# Designing a minibinder against bacterial single-stranded DNA-binding protein

The target was a bacterial single-stranded DNA-binding protein.

Target sequence: MAGINKVILLGNLGKDPEIRYLEGGTAVANFTLATSENYKDKTTGERKTITEWHNVVLWRGLAEITEKYLKKGNQVYIEGKLRTRSWQDKDGNTRYTTEIVAENMQMIGRKDENTSSTPSDTSAPSTPEIEQNNSMEDDLPF

Starting binder sequence: SAAFLDQAPPSTWRALLRFFERAYGRYRDERRLRRAFLRFARRNGVSRRLARRAFRFFYNIKRNQ

In silico complex, binder last:
Amino acid sequence: MAGINKVILLGNLGKDPEIRYLEGGTAVANFTLATSENYKDKTTGERKTITEWHNVVLWRGLAEITEKYLKKGNQVYIEGKLRTRSWQDKDGNTRYTTEIVAENMQMIGRKDENTSSTPSDTSAPSTPEIEQNNSMEDDLPF
Amino acid sequence: SAAFLDQAPPSTWRALLRFFERAYGRYRDERRLRRAFLRFARRNGVSRRLARRAFRFFYNIKRNQ
């Protein structure tokens, strides 16, 4: 029985993309992406902001293009899917990291006069990096 | 989706992107740029449909850079 695994994000990069090349030459890149929601507290009338940080992973051609053109602070639209991978910490415990594997990306432009006072969190979560590619569902044609 | 990037070798996309970057500075008119890009892509064995998809992707990135 098939399900749906779809993620849609619109947010700002928390860091410059980092790129690595695996054995066999396959490119993989990652960055963090901040998404924010504003709402008004019905009781107090206060405006509040909730920011979520996402770990985005990109493969092959998308990885190379992303690393070449995207920088910290750029606003992007991402479509992808959730992928959970396991890794072992220094104490031998199995840990799990959930990432968004990007399938599509579009840059969102900034106008010359569009200097927004967007809430910014300069503190971005670090993405654990593991040099294994076995937890991905995408099969490379090579 | 960006899955279209898997439909040709990375070397093909690198050549098309290099052409695109040079042409982007030369042609201010999107229509002329697209025509030149599609012609170059055809010479590199990329179908018209795939080339049009690639053009939209590269153009979005470059104009928002």

Every structure and outcome here came from prediction rather than measurement.

## 1. Variant E21A

Predicted binding under E21A was severely impaired. In the parent, E21 on the binder's first helix formed a salt bridge with target K68, and both hydrogen-bonded to and rested against target Y69. Alanine has neither the charge nor the reach for this, which probably explains why the variant could not be placed reliably on the target. The starting design remained the parent.

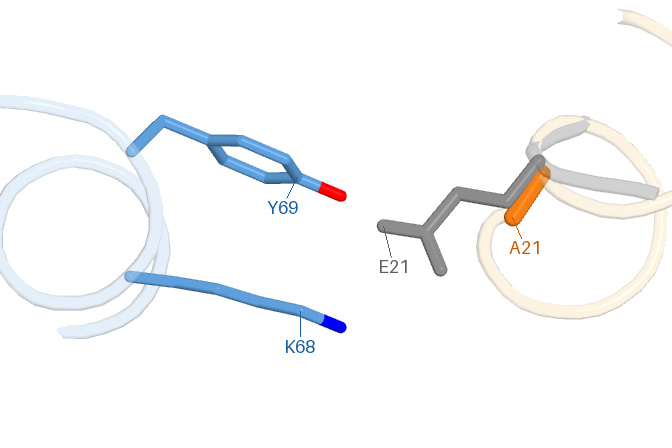
E21A laid onto the parent's pose beside target K68 and Y69, with the old side chain gray, the new one orange and target residues blue. Dashes in these pictures mark polar contacts in a single prediction; the description keeps to bonds found in a majority of the models.

## 2. Variant D6E

With D6E, predicted binding went down sharply. D6, in the binder's opening loop, made a salt bridge with target R60. Glutamate kept that bridge, although the binder shifted. The contacts alone did not explain the loss, but the extra methylene may have forced a less favorable fit.

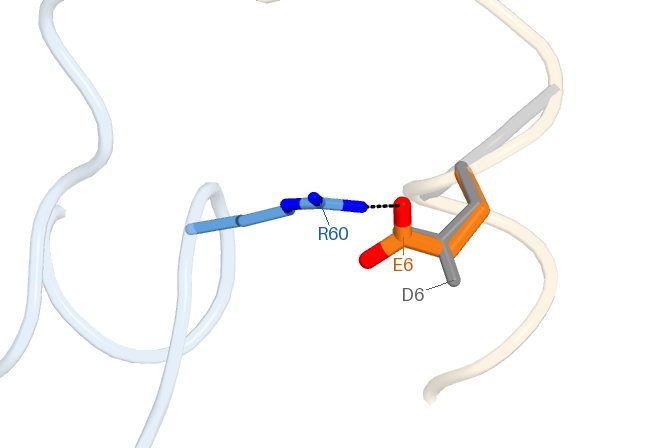
D6E near target R60, with the parent laid onto the variant's pose.

## 3. Variant F57I

Predicted affinity after F57I was greatly reduced. F57, on the binder's third helix, lay against target L62, I65 and M105, whereas isoleucine reached only L62. The binder moved, bringing its W13 against target G61 and its F58 and I61 against target I65, while binder A2 lost its contacts and L5 left target G61. The broad aromatic ring apparently spanned this hydrophobic patch in a way that a smaller, branched side chain could not.

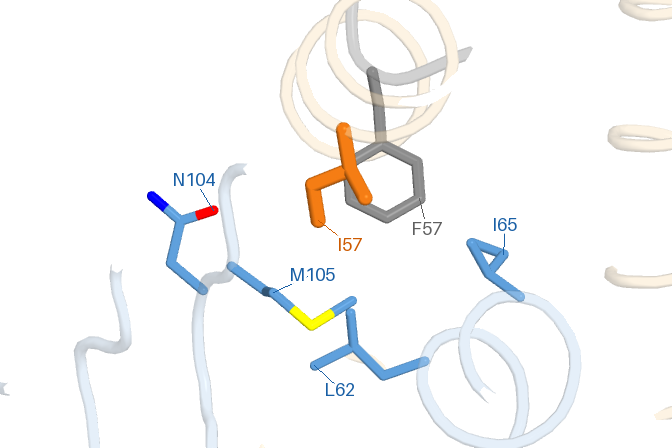
F57I with target L62, I65, N104 and M105.

## 4. Variant E21L

When E21L was modeled, the complex was strongly destabilized. No dependable binding arrangement emerged. Leucine offers more bulk than alanine, but it cannot replace the glutamate's salt bridge to target K68 or its hydrogen bond to target Y69. Together, the two mutations suggested that this first-helix position depended on its carboxylate.

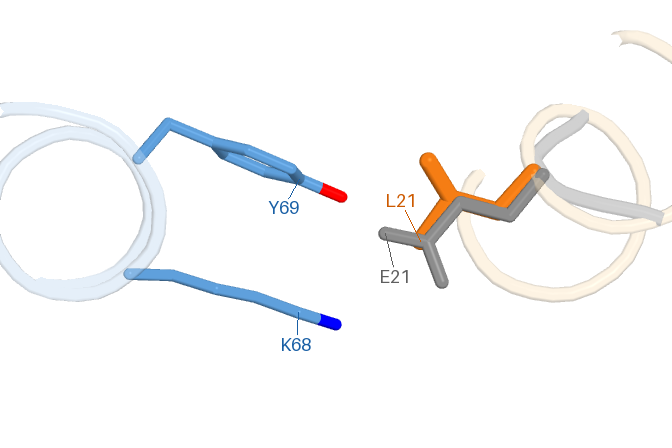
E21L laid onto the parent's pose beside target K68 and Y69.

## 5. Variant L5Y

Upon L5Y, the complex was predicted to form less readily. L5, in the binder's opening loop, nestled against target G61, L62 and I65, and tyrosine retained only L62. In the shifted pose, binder F58 gained target I65, but binder A2 lost its packing on target L62 and its backbone hydrogen bond to target E103. The larger, more polar ring probably fitted this nonpolar site poorly.

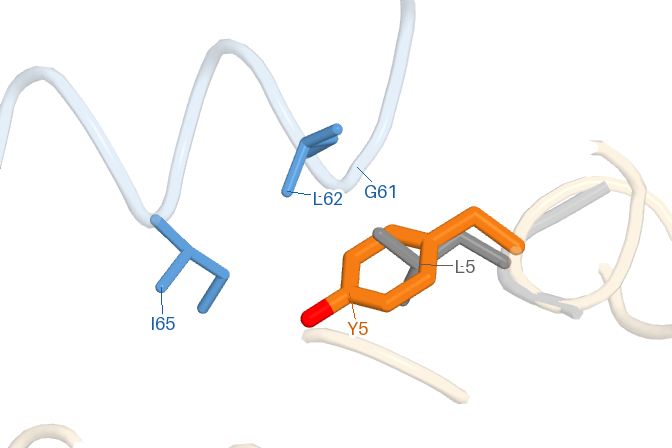
L5Y with target G61, L62 and I65, the parent laid onto the variant's pose.

## 6. Variant I61V

The predicted effect of I61V on binding was unfavorable. I61, on the binder's third helix, contacted target Y69, M105 and M107. Valine, one carbon smaller, exchanged M105 for target I65. The binder also resettled, with its L17 against target K68 and its F58 against target I65. These additions apparently did not make up for the shorter reach toward M105.

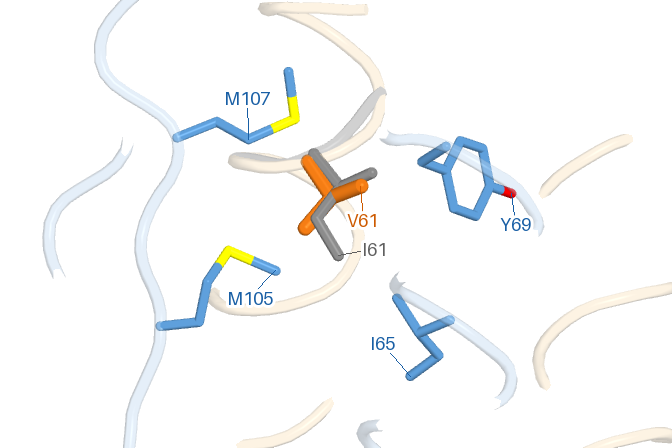
I61V with target I65, Y69, M105 and M107, the parent laid onto the variant's pose.

## 7. Variant F58N

Modeled binding under F58N was badly impaired. F58, on the binder's third helix, only grazed target I65, yet the variant had no trustworthy pose. So slight a contact did not account for the result. Asparagine is polar and a poor helix former, so it may have unsettled the helix that presented binder F57 and I61.

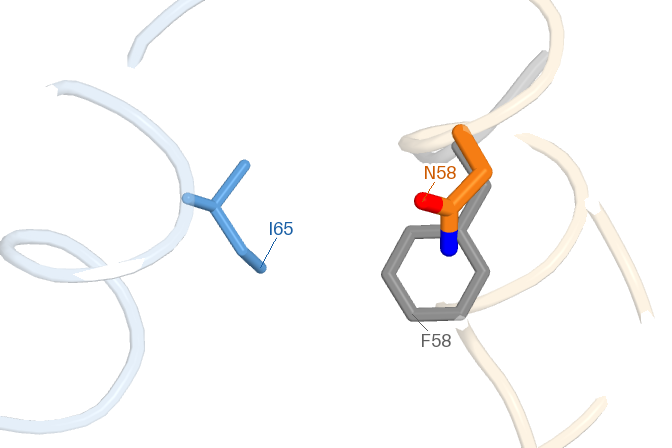
F58N laid onto the parent's pose beside target I65.

## 8. Variant K62L

With K62L, predicted binding went up substantially. The lysine, late in the binder's third helix, had only brushed target Y69, whereas leucine packed against it. A compact nonpolar side chain probably suited the tyrosine ring better than a flexible, charged one.

The pose adjusted too. Binder A3 met target E103, and binder F58 settled on target I65. Binder A2 lost its contacts with target L62 and E103, and binder N64 lost its hydrogen bond to the backbone of target M107. K62L was carried forward as the new parent.

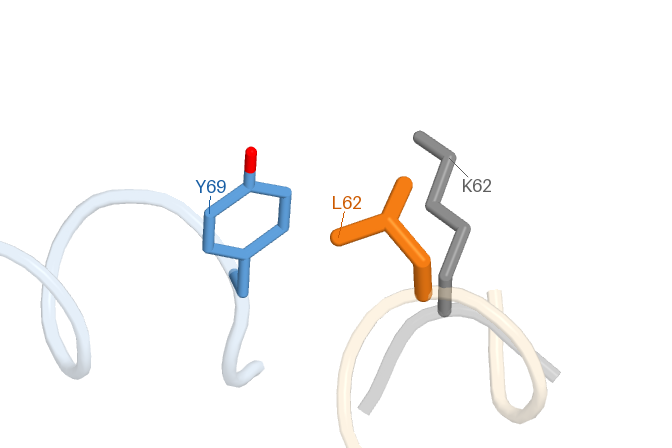
K62L beside target Y69.

## 9. Variant F20M

Computed affinity after F20M was essentially unchanged. Neither side chain at this first-helix position made lasting contact with the target. As the pose shifted, binder A2 recovered its packing on target L62 and its backbone hydrogen bond to target E103, while binder A3 let go of E103. The two loop arrangements seemed about equally good, and the mutation was not kept.

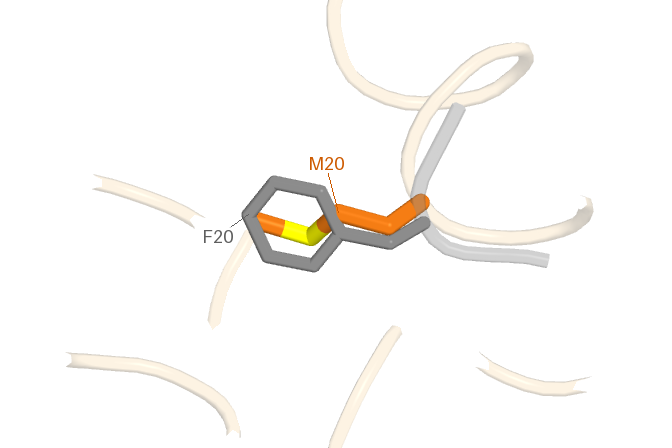
F20M, with no target residue near enough to be drawn.

## 10. Variant I61R

When I61R was modeled, the complex was severely destabilized. The binder's isoleucine had sat among target Y69, M105 and M107, and with arginine no reliable pose was found. Burying a long, charged side chain in these largely nonpolar surroundings was probably too costly. Taken with I61V, this pointed to a site selective for both size and hydrophobicity.

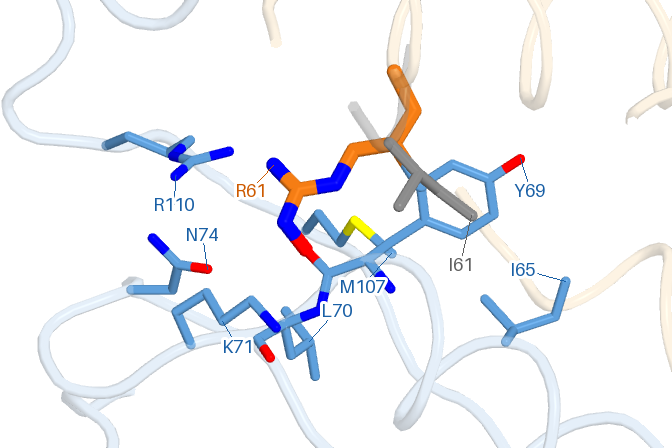
I61R with nearby target residues, including I65, Y69 and M107.

## 11. Variant A3Y

Upon A3Y, the complex was predicted to form about as readily as before. A3, in the binder's opening loop, touched target E103. Tyrosine added target L62 and N104, but the binder adopted a different pose. The wider contact may have been offset by that rearrangement, and the parent stayed as it was.

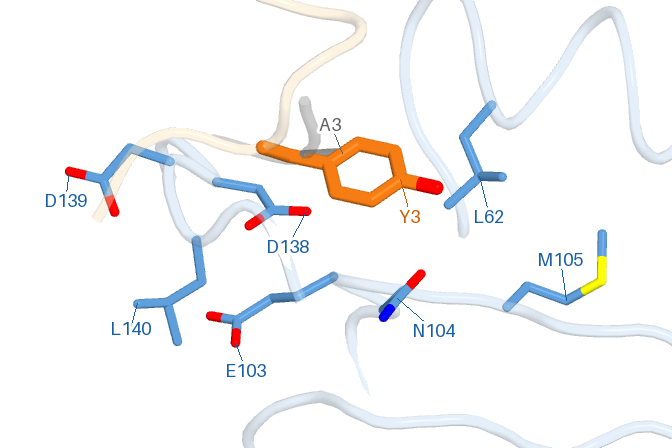
A3Y with nearby target residues, including L62, E103 and N104.

## 12. Variant A3N

The predicted effect of A3N on binding was favorable. Where alanine had simply rested against target E103, asparagine hydrogen-bonded to that residue's backbone and leaned on target L62. With the accompanying shift, binder A2 took over the packing against E103. Since tyrosine's bulk had brought no gain, the likely advantage was a short amide anchoring the loop through a well-placed hydrogen bond. The parent now carried A3N+K62L.

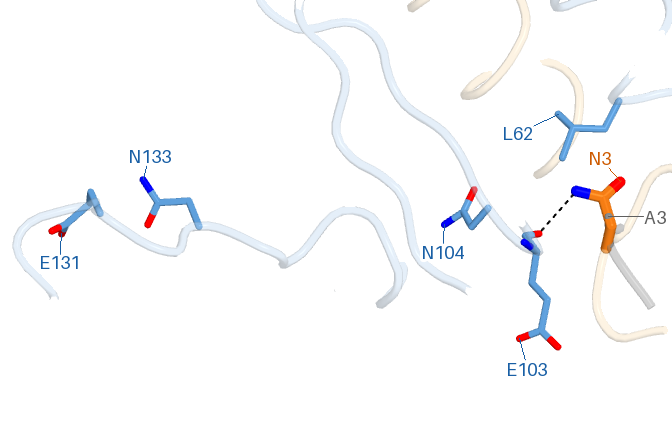
A3N with nearby target residues, including L62, E103 and N104.

## 13. Variant A2S

Predicted binding under A2S was preserved. A2, near the start of the binder's opening loop, lay against target E103, and serine only skimmed it after a shift in pose. That packing therefore seemed to contribute little. The parent kept its alanine.

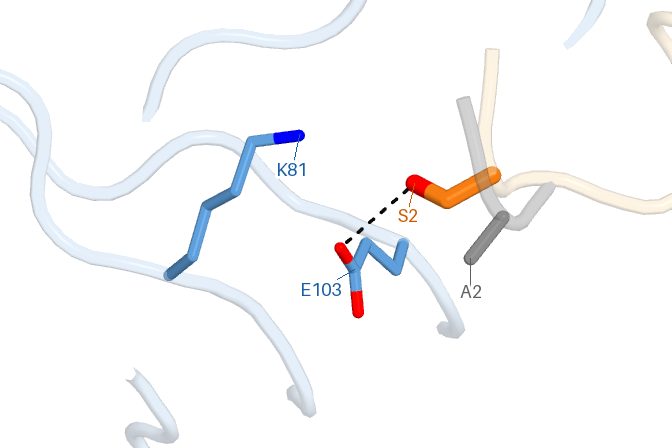
A2S with target K81 and E103, the parent laid onto the variant's pose.

## 14. Variant I61R on the A3N+K62L parent

With I61R, predicted binding again fell steeply. Isoleucine's packing against target Y69, M105 and M107 gave way to a complex with no well-defined pose. The new hydrogen bond from the binder's opening loop evidently could not compensate for a charge at this hydrophobic site.

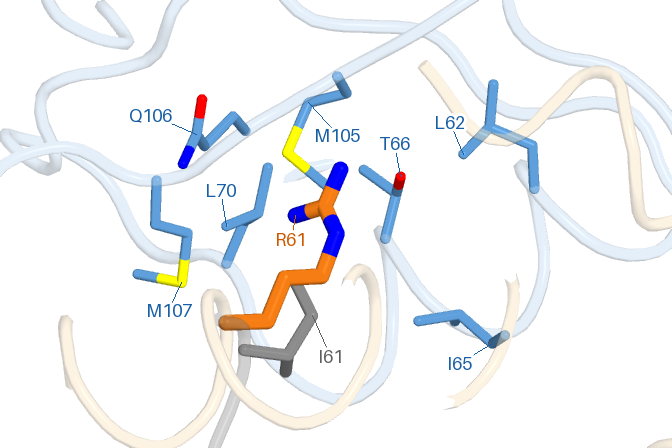
I61R laid onto the parent's pose, with target residues including I65, M105 and M107.

## 15. Variant Y27I

Expected affinity after Y27I was about the same. This position lay in a binder loop after the first helix, and neither tyrosine nor isoleucine engaged the target consistently. That probably explains the tolerance, even though the pose moved. The mutation was not carried forward.

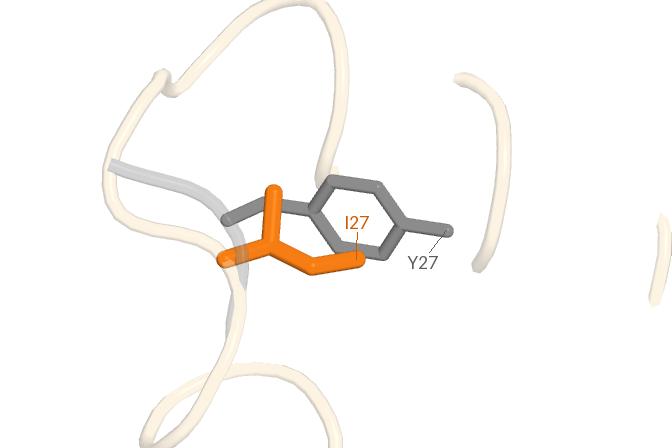
Y27I, with no target residue close enough to appear.

## 16. Variant F19Y

When F19Y was modeled, the stability of the complex was largely unaffected, despite a shift in pose. Neither ring at this first-helix position held a contact with the target, so the added hydroxyl presumably had no partner there. The parent retained F19.

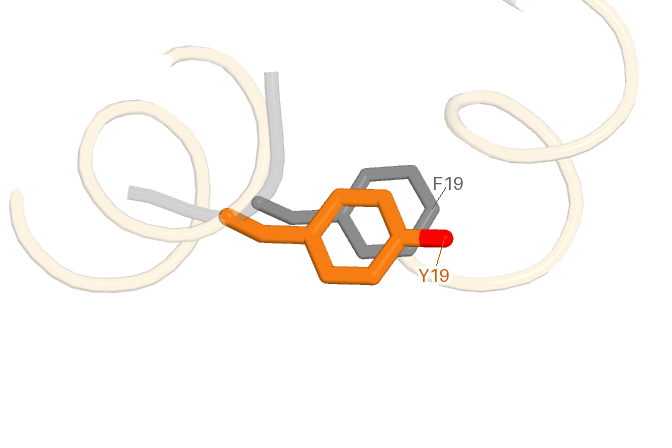
F19Y, with no target residue within drawing range.

## 17. Variant Q65W

Upon Q65W, the complex was predicted to form less readily. Q65, the binder's last residue, rested on target Y69, and tryptophan did too. However, the pose shifted and neighboring binder N64 lost its hydrogen bond to the backbone of target G109. Making room for the bulky indole may have pulled the end of the helix out of position.

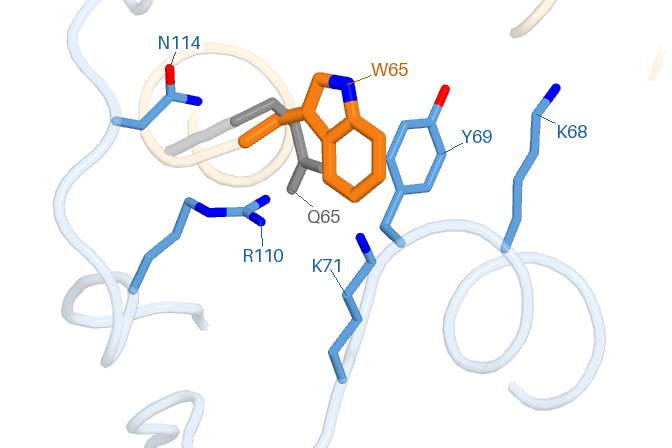
Q65W with target residues including K68, Y69 and R110, the parent laid onto the variant's pose.

## 18. Variant F58W

The computed effect of F58W on binding was unfavorable. Both rings at this third-helix position packed against target I65, but with tryptophan the binder moved and its L5 lost target L62 and I65. The larger ring probably kept its own contact at the loop's expense. With asparagine also disfavored, phenylalanine appeared to offer a suitable size and hydrophobicity.

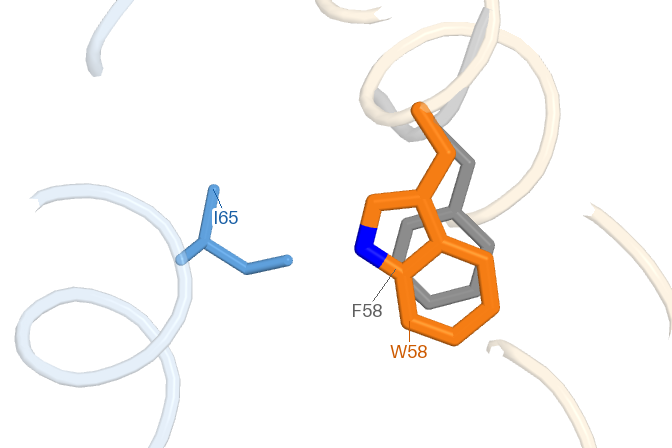
F58W beside target I65, with the parent laid onto the variant's pose.

## The final design and what the target wanted

The best design was A3N+K62L, predicted to bind far better than the starting binder, with a confidently modeled interface.

Final binder sequence: SANFLDQAPPSTWRALLRFFERAYGRYRDERRLRRAFLRFARRNGVSRRLARRAFRFFYNILRNQ

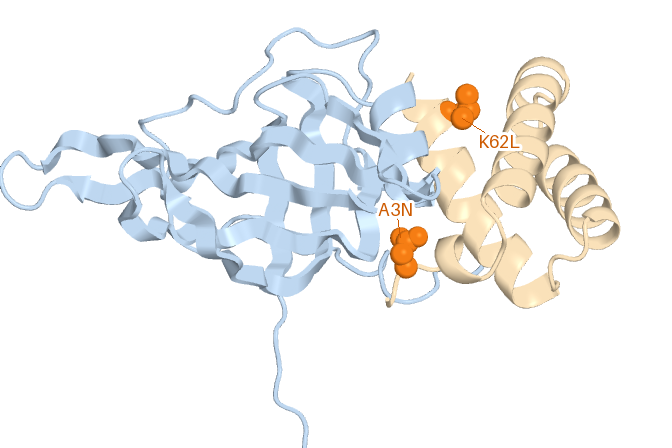
The whole final complex, with the target pale blue, the binder pale orange and the side chains changed by A3N+K62L as orange spheres.

The predictions favored closely fitted nonpolar side chains over the target surface formed by L62, I65, Y69, M105 and M107. On the binder, this meant leucine at 5, phenylalanine at 57 and 58, and isoleucine at 61. Leucine at binder position 62, against target Y69, brought the largest gain.

Around that patch, they favored precisely placed polar groups. Binder E21 paired with target K68 and Y69, binder D6 with target R60, and binder N3 and N64 with the target backbone at E103 and G109, respectively.

They disfavored removing the carboxylate at binder position 21, lengthening the one at 6, shrinking 57 or 61, and placing arginine at 61 or asparagine at 58. Bulkier aromatics at 5, 58 and 65 also lowered predicted binding, each costing contacts elsewhere. The mutations tried at 2, 19, 20 and 27 were tolerated but offered no predicted gain.